Biochemist: The target is a chorismate mutase domain-containing protein from Bacillota.

Its sequence: MEASRLDELRVNIDQLDEEIIALLAKRFQLTEEVGIYKAANKLTAQDPSRESKQFAKITKLASRNELNPEHATAIYRCLMDVVILRHKEIGRTYGQNNRIGQI

The starting minibinder: MTYEELEQRAKESGNEDAQLFAFAAQRLAEDDPELWNRMARLILRVIENGDADAAGDGMDAADEDFIDRLWLFIQ

Backbone model:
Amino acid sequence: MEASRLDELRVNIDQLDEEIIALLAKRFQLTEEVGIYKAANKLTAQDPSRESKQFAKITKLASRNELNPEHATAIYRCLMDVVILRHKEIGRTYGQNNRIGQI
Amino acid sequence: MTYEELEQRAKESGNEDAQLFAFAAQRLAEDDPELWNRMARLILRVIENGDADAAGDGMDAADEDFIDRLWLFIQ
Repeated sequence: MEASRLDELRVNIDQLDEEIIALLAKRFQLTEEVGIYKAANKLTAQDPSRESKQFAKITKLASRNELNPEHATAIYRCLMDVVILRHKEIGRTYGQNNRIGQI
Repeated sequence: MTYEELEQRAKESGNEDAQLFAFAAQRLAEDDPELWNRMARLILRVIENGDADAAGDGMDAADEDFIDRLWLFIQ
């Protein structure tokens, strides 16, 4: 009986993980476009002041949804770092392609 | 006001966050001109005040939610 309940929890978590991954993929598609815009307009990939505002909004969103804000902050720290690294890569690639296109 | 006009005003102000907000708002509004106009007006207030949180004076809850969405989008 306890094993059957544990199996139910595992199935529910697997479904939620599928949904989480799909939403992350959608989010990365949008931030990819932001990264290209930043590169084209010579805007920095990371700005500490912007980041501070973004985490303030994350903690607000977490509280509204009854998610521990400290857990949300830890998760979004990782998420933002991944995106920042991707934006830096886009900037390097954009500069190389732009330089190659100029003769 | 068009996206191009709003982008130019953000560039002239030197506010990089407002410039990114304009780009994000174009994407979030898609084919909804009423939503675009509402977001563009909020972004103009950010440009004029120099701070998105200062633009929050007199904003309703929906306006604050749009600004929060813009902050999270422009990562």

Structural biologist: All structures and binding effects here are computed, and none is measured.

Biochemist: What does R27->M do to the binder?

Structural biologist: The binder's R27, on helix 2, forms a salt bridge with target E33. Predicted binding is essentially unchanged, so the starting design remains the running best. Methionine rests against E33, suggesting that the charge pair is dispensable.

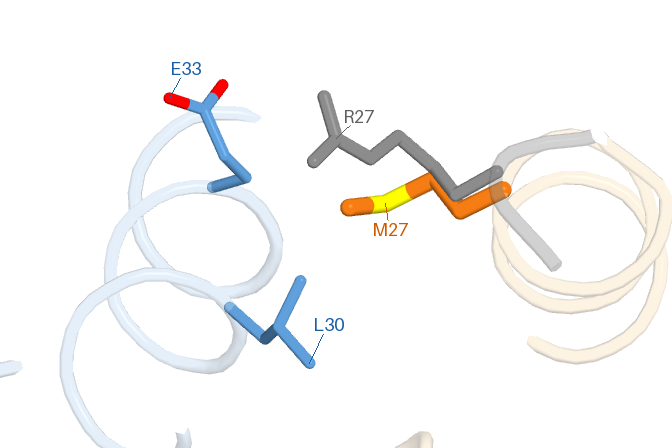
R27->M near target L30 and E33, with the old side chain gray, the new one orange and target residues blue. Here and below, any dashes link polar atoms that lie close in one sampled model; the discussion ignores those that don't recur across predictions.

Biochemist: And F23->P with W71->H?

Structural biologist: F23, on helix 2, lies against target E33, V34 and Y37. W71, on helix 5, touches target R50, K53 and K57, with a backbone hydrogen bond to Q54. The pair is predicted to destabilize the complex severely and is discarded. No reliable binding arrangement emerges. Proline may disrupt the helix, and histidine covers less surface, but their effects cannot be separated.

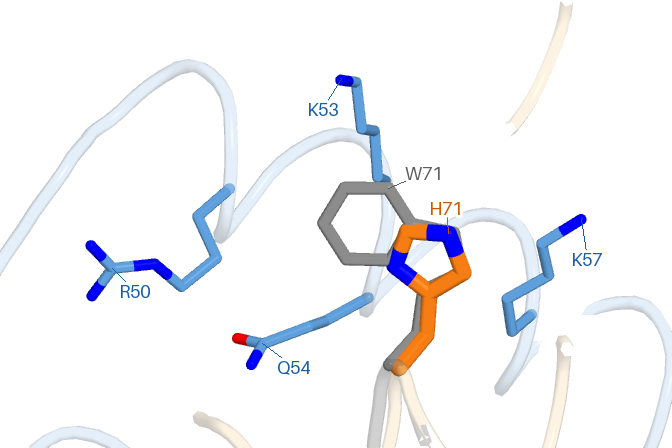
W71->H with target R50, K53, Q54 and K57.

Biochemist: What about E16->Y?

Structural biologist: E16, on helix 2, touches target L43 and sits near the like-charged D47. Tyrosine is predicted to impair binding and is dropped. It keeps the L43 contact and removes a negative charge, so the contacts leave the loss unexplained.

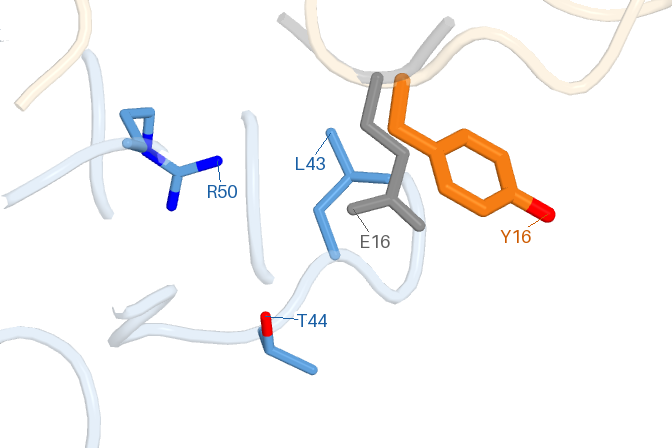
E16->Y with target L43, T44 and R50.

Biochemist: How does R27->Y fare?

Structural biologist: This again replaces the binder's salt bridge to target E33. It is predicted to stabilize the complex and becomes the running best. Tyrosine lies against target L30 and E33, and its broad ring may cover this helix surface better than a flexible arginine or methionine.

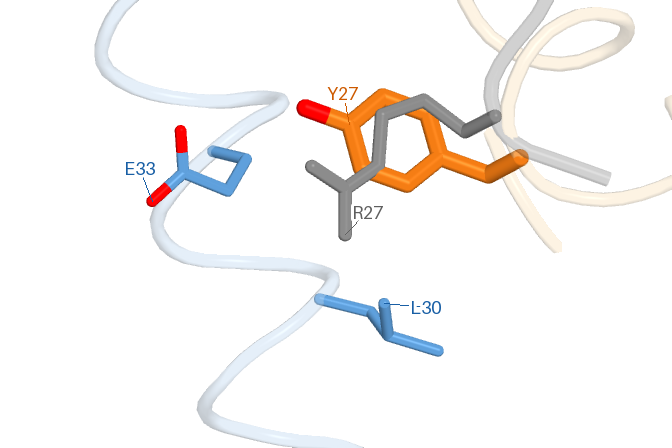
R27->Y with target L30 and E33.

Biochemist: On that background, L20->D with D68->Y?

Structural biologist: L20, on helix 2, nestles against target Y37, K38 and L43. D68, on helix 5, forms salt bridges with target K57 and K60. Together the mutations are predicted to impair binding greatly, and neither stays. The binder cannot be placed with confidence. Burying a charge and removing salt bridges could each be costly.

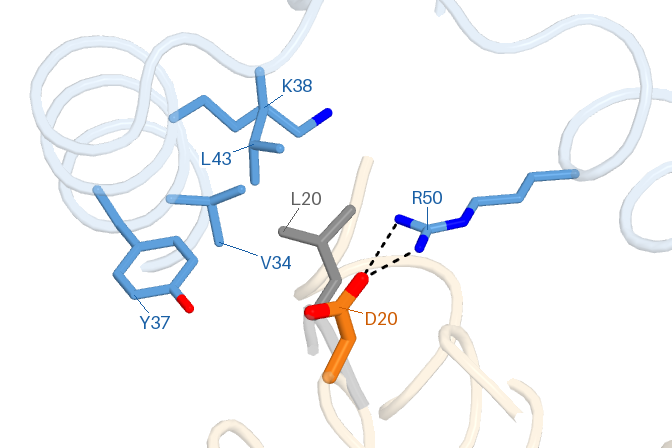
L20->D with target V34, Y37, K38, L43 and R50.

Biochemist: E7->L together with W71->D?

Structural biologist: E7, on helix 1, touches and hydrogen-bonds to target Y37, while W71 lies across the target's basic side chains. This mutant is predicted to destabilize the complex sharply and is rejected. Leucine hardly reaches Y37, and binder Q19 loses its hydrogen bond to target N41. Aspartate gains salt bridges to target R50 and K57, but apparently these cannot offset the combined losses.

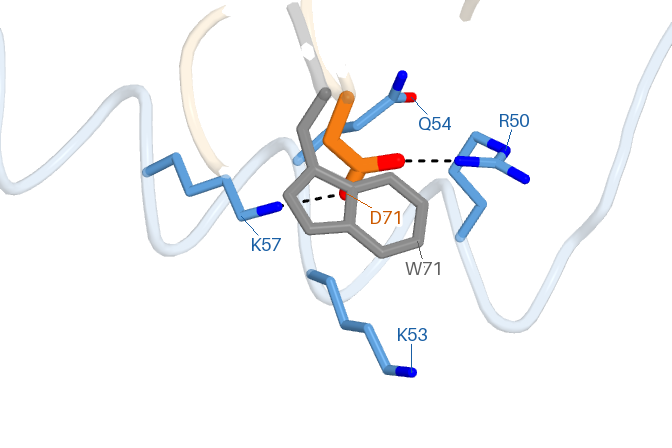
W71->D with target R50, K53, Q54 and K57.

Biochemist: What happens with F73->L?

Structural biologist: F73, on helix 5, contacts target L30 and V34. Predicted binding holds steady, and the running best keeps phenylalanine. Leucine reaches only L30, so a smaller hydrophobic side chain seems sufficient.

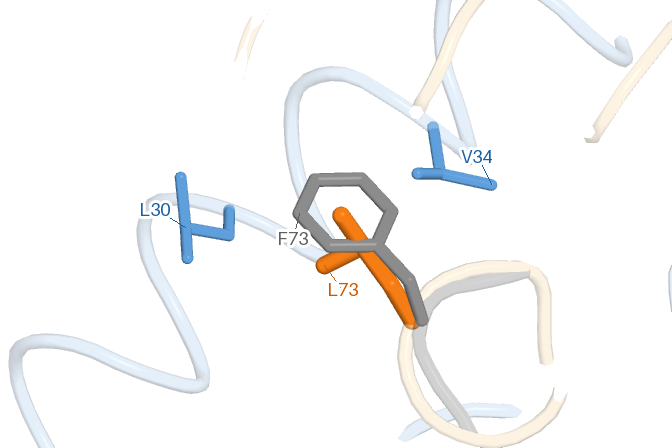
F73->L with target L30 and V34.

Biochemist: And I74->A with Q75->S?

Structural biologist: I74 ends helix 5 against target R50. In the running best, the terminal Q75 touches target T31 and V83 and hydrogen-bonds to target R27 and, through backbone, K38. The pair is predicted to impair binding and is set aside. Alanine only grazes the target, while serine keeps the K38 bond and touches M80 but loses the other contacts. Both probably leave space unfilled.

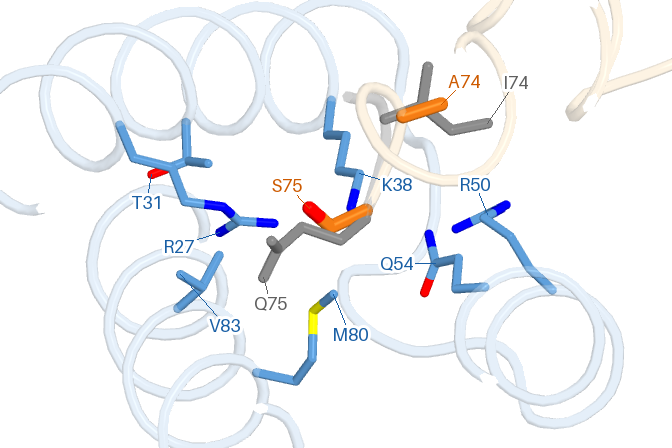
Q75->S and I74->A with target R27, T31, K38, R50, Q54, M80 and V83.

Biochemist: Does D17->E matter?

Structural biologist: D17, on helix 2, pairs with target R50 and lies near D47. There is no appreciable predicted change, so aspartate stays. Glutamate loses the salt bridge, but binder E16 gains hydrogen bonds to target T44, which may compensate.

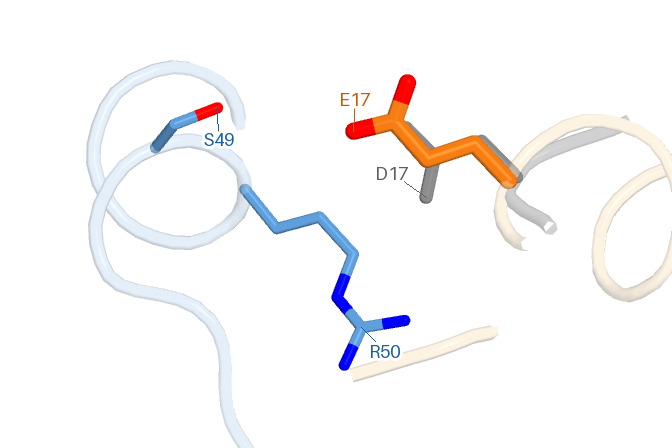
D17->E with target S49 and R50.

Biochemist: What about Q75->R?

Structural biologist: Glutamine there bonds to target R27 and K38 and touches T31 and V83. Arginine is predicted to destabilize the complex greatly and is discarded. It contacts target Q54, M80 and I84 instead. A positive charge probably suits this partly hydrophobic site poorly, with the target's R27 and K38 nearby.

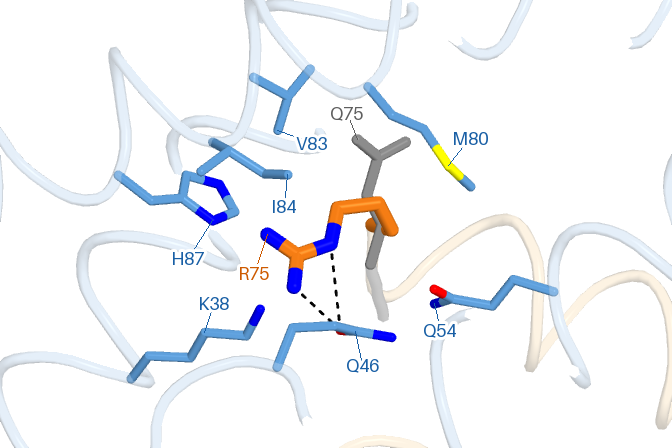
Q75->R with target K38, Q46, Q54, M80, V83, I84 and H87.

Biochemist: And E7->V?

Structural biologist: That replaces the glutamate bonded to target Y37. The mutation is predicted to impair binding, so E7 stays. Like leucine, valine scarcely meets Y37 and its side chain cannot hydrogen-bond, suggesting that this position needs reach and a polar tip.

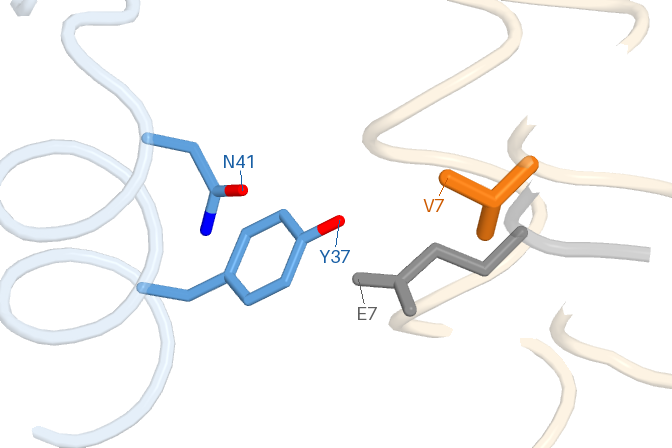
E7->V with target Y37 and N41.

Biochemist: How about E16->Q with D68->Q?

Structural biologist: E16 touches target L43, and D68 pairs with target K57 and K60. Neutralizing both is predicted to destabilize the complex, and the mutant is dropped. The glutamines still touch L43 and K57, but both salt bridges vanish. That is a plausible cause, though the mutations are not separated.

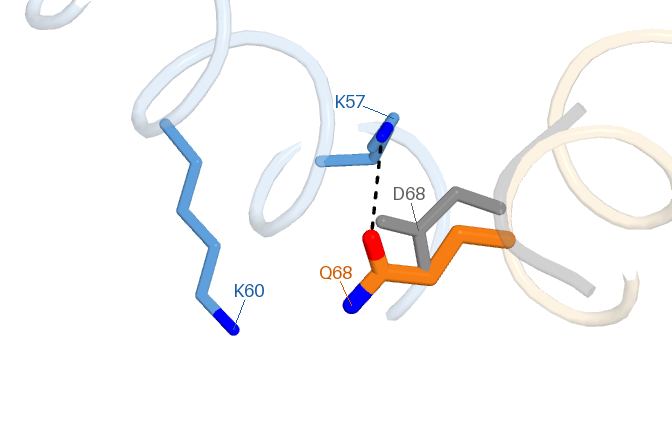
D68->Q with target K57 and K60.

Biochemist: What does L72->N do?

Structural biologist: L72, on helix 5, sits against target Q54, K57 and I58. Asparagine is predicted to impair binding and is not kept. It loses I58 and only brushes the others, and binder D65 loses its salt bridge to target R64. Hydrophobic bulk probably helps seat this helix.

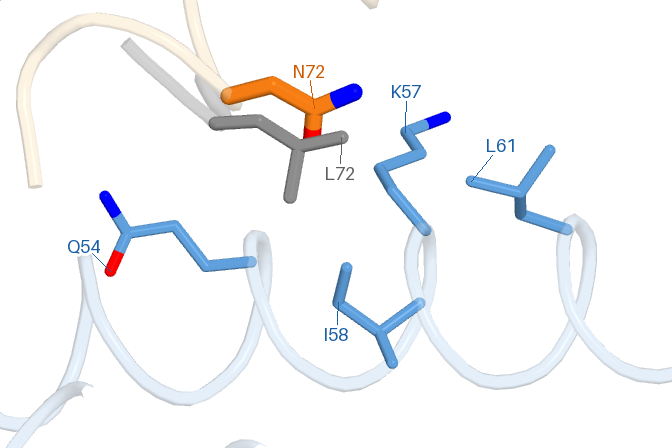
L72->N with target Q54, K57, I58 and L61.

Biochemist: E16->D with Q19->R?

Structural biologist: On helix 2, E16 touches target L43, and Q19 hydrogen-bonds to target Y37 and N41. This combination is predicted to destabilize the complex, leaving the running best in place. The L43 and N41 contacts survive, but arginine gives up Y37, and binder E7 no longer rests against it. A looser hold on that tyrosine may be responsible, although aspartate could contribute.

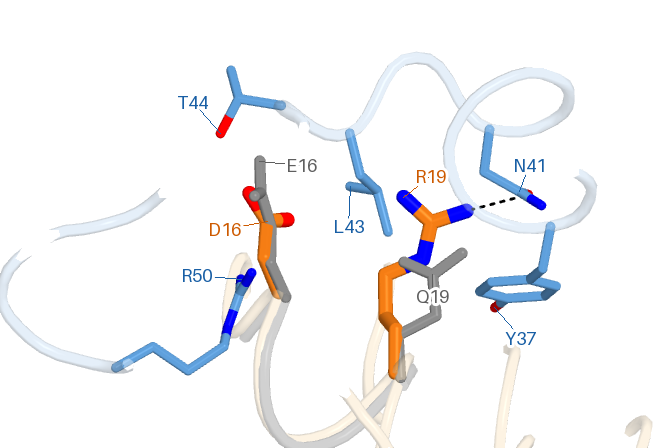
Q19->R and E16->D with target Y37, N41, L43, T44 and R50.

Biochemist: And F23->M?

Structural biologist: The ring spans target E33, V34 and Y37. Predicted binding is about the same, and F23 stays. Methionine reaches all three, so aromaticity seems optional. Binder Y27 also loses target L30 without evident cost, which casts doubt on that contact's importance.

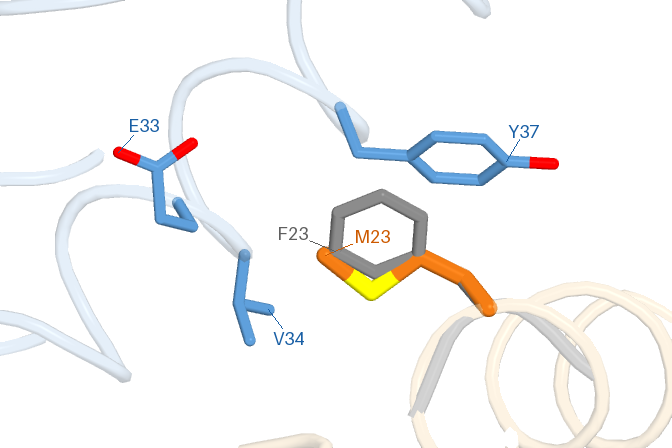
F23->M with target E33, V34 and Y37.

Biochemist: What about F23->V with Y27->R?

Structural biologist: F23 covers that same patch, and Y27 lies against target L30 and E33. The mutant is predicted to impair binding and is rejected. Valine misses E33, while arginine restores the salt bridge and hydrogen-bonds to target Q29. Undoing the favorable tyrosine could account for the loss, so valine's share is unclear.

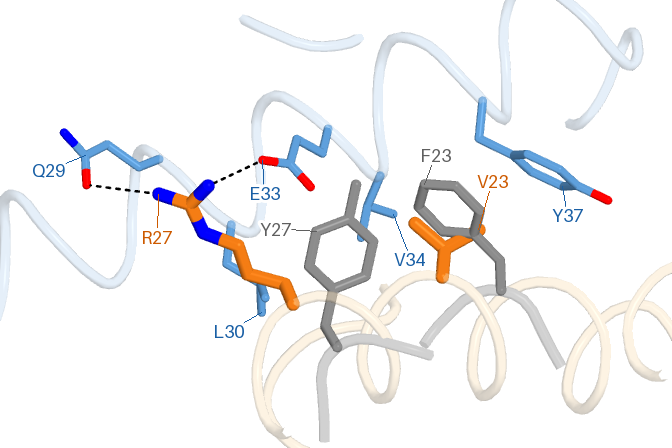
F23->V and Y27->R with target Q29, L30, E33, V34 and Y37.

Biochemist: E16->H with D53->E?

Structural biologist: E16 contacts target L43, and D53, on helix 4, pairs with target K53. The predicted effect is negligible, so neither is adopted. Histidine keeps L43, while glutamate makes only glancing contact with K53. That salt bridge may matter little, unless histidine offsets its loss.

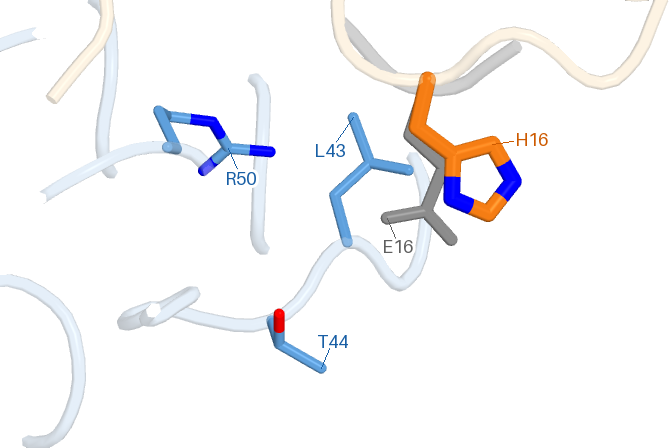
E16->H with target L43, T44 and R50.

Biochemist: And E16->T with Q75->F?

Structural biologist: E16 rests on target L43, while Q75 bonds to target R27 and K38 and touches T31 and V83. The pair is predicted to improve binding and becomes the running best. Threonine keeps L43 and hydrogen-bonds to target R50. Phenylalanine gives up glutamine's bonds and lies against target R27 and M80. Binder D53 also gains a salt bridge to target K57, and binder L72 a backbone bond to target R27. The new polar contacts and the ring's packing may both help, but neither mutation can be credited alone.

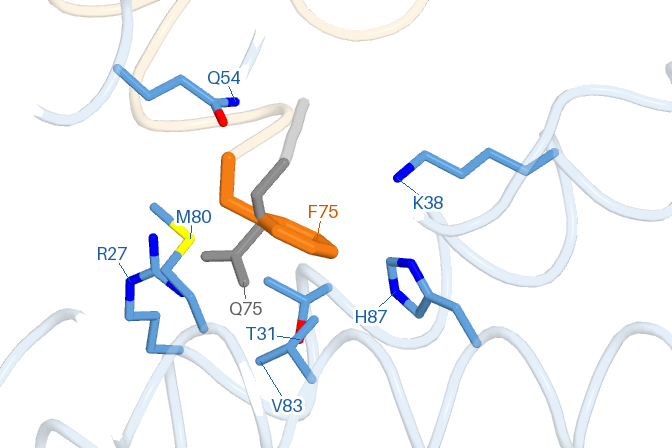
Q75->F with target R27, T31, K38, Q54, M80, V83 and H87.

Biochemist: Which design is best overall?

Structural biologist: The one carrying E16->T, R27->Y and Q75->F, which is predicted to bind better than the start, with a confidently modelled interface.

Its sequence: MTYEELEQRAKESGNTDAQLFAFAAQYLAEDDPELWNRMARLILRVIENGDADAAGDGMDAADEDFIDRLWLFIF

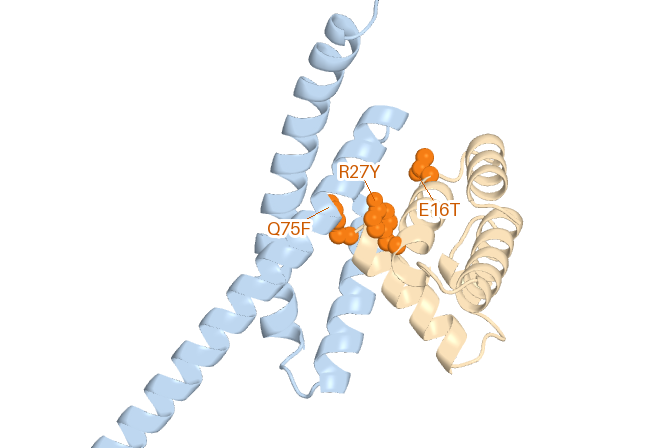
The final complex, with the target pale blue, the binder pale orange and side chains differing from the start as orange spheres.

Biochemist: So what does this target want from a binder?

Structural biologist: The predictions favor hydrophobic packing from helices 2 and 5, edged by polar contacts. On the binder, that means tyrosine at 27, leucine at 72, phenylalanine or methionine at 23, and phenylalanine or leucine at 73. E7 and Q19 hydrogen-bond to target Y37, while acidic D68 meets target K57 and K60. Support for Q19, D68, L20, W71 and I74 comes only from paired mutations, as does the benefit of T16 with F75.

The predictions argue against arginine at binder position 75, tyrosine at 16, valine at 7 and asparagine at 72. Less certainly, they disfavor proline in helix 2 and aspartate in place of L20 or W71. Salt bridges alone are a poor guide, since several come and go without a matching change in predicted binding.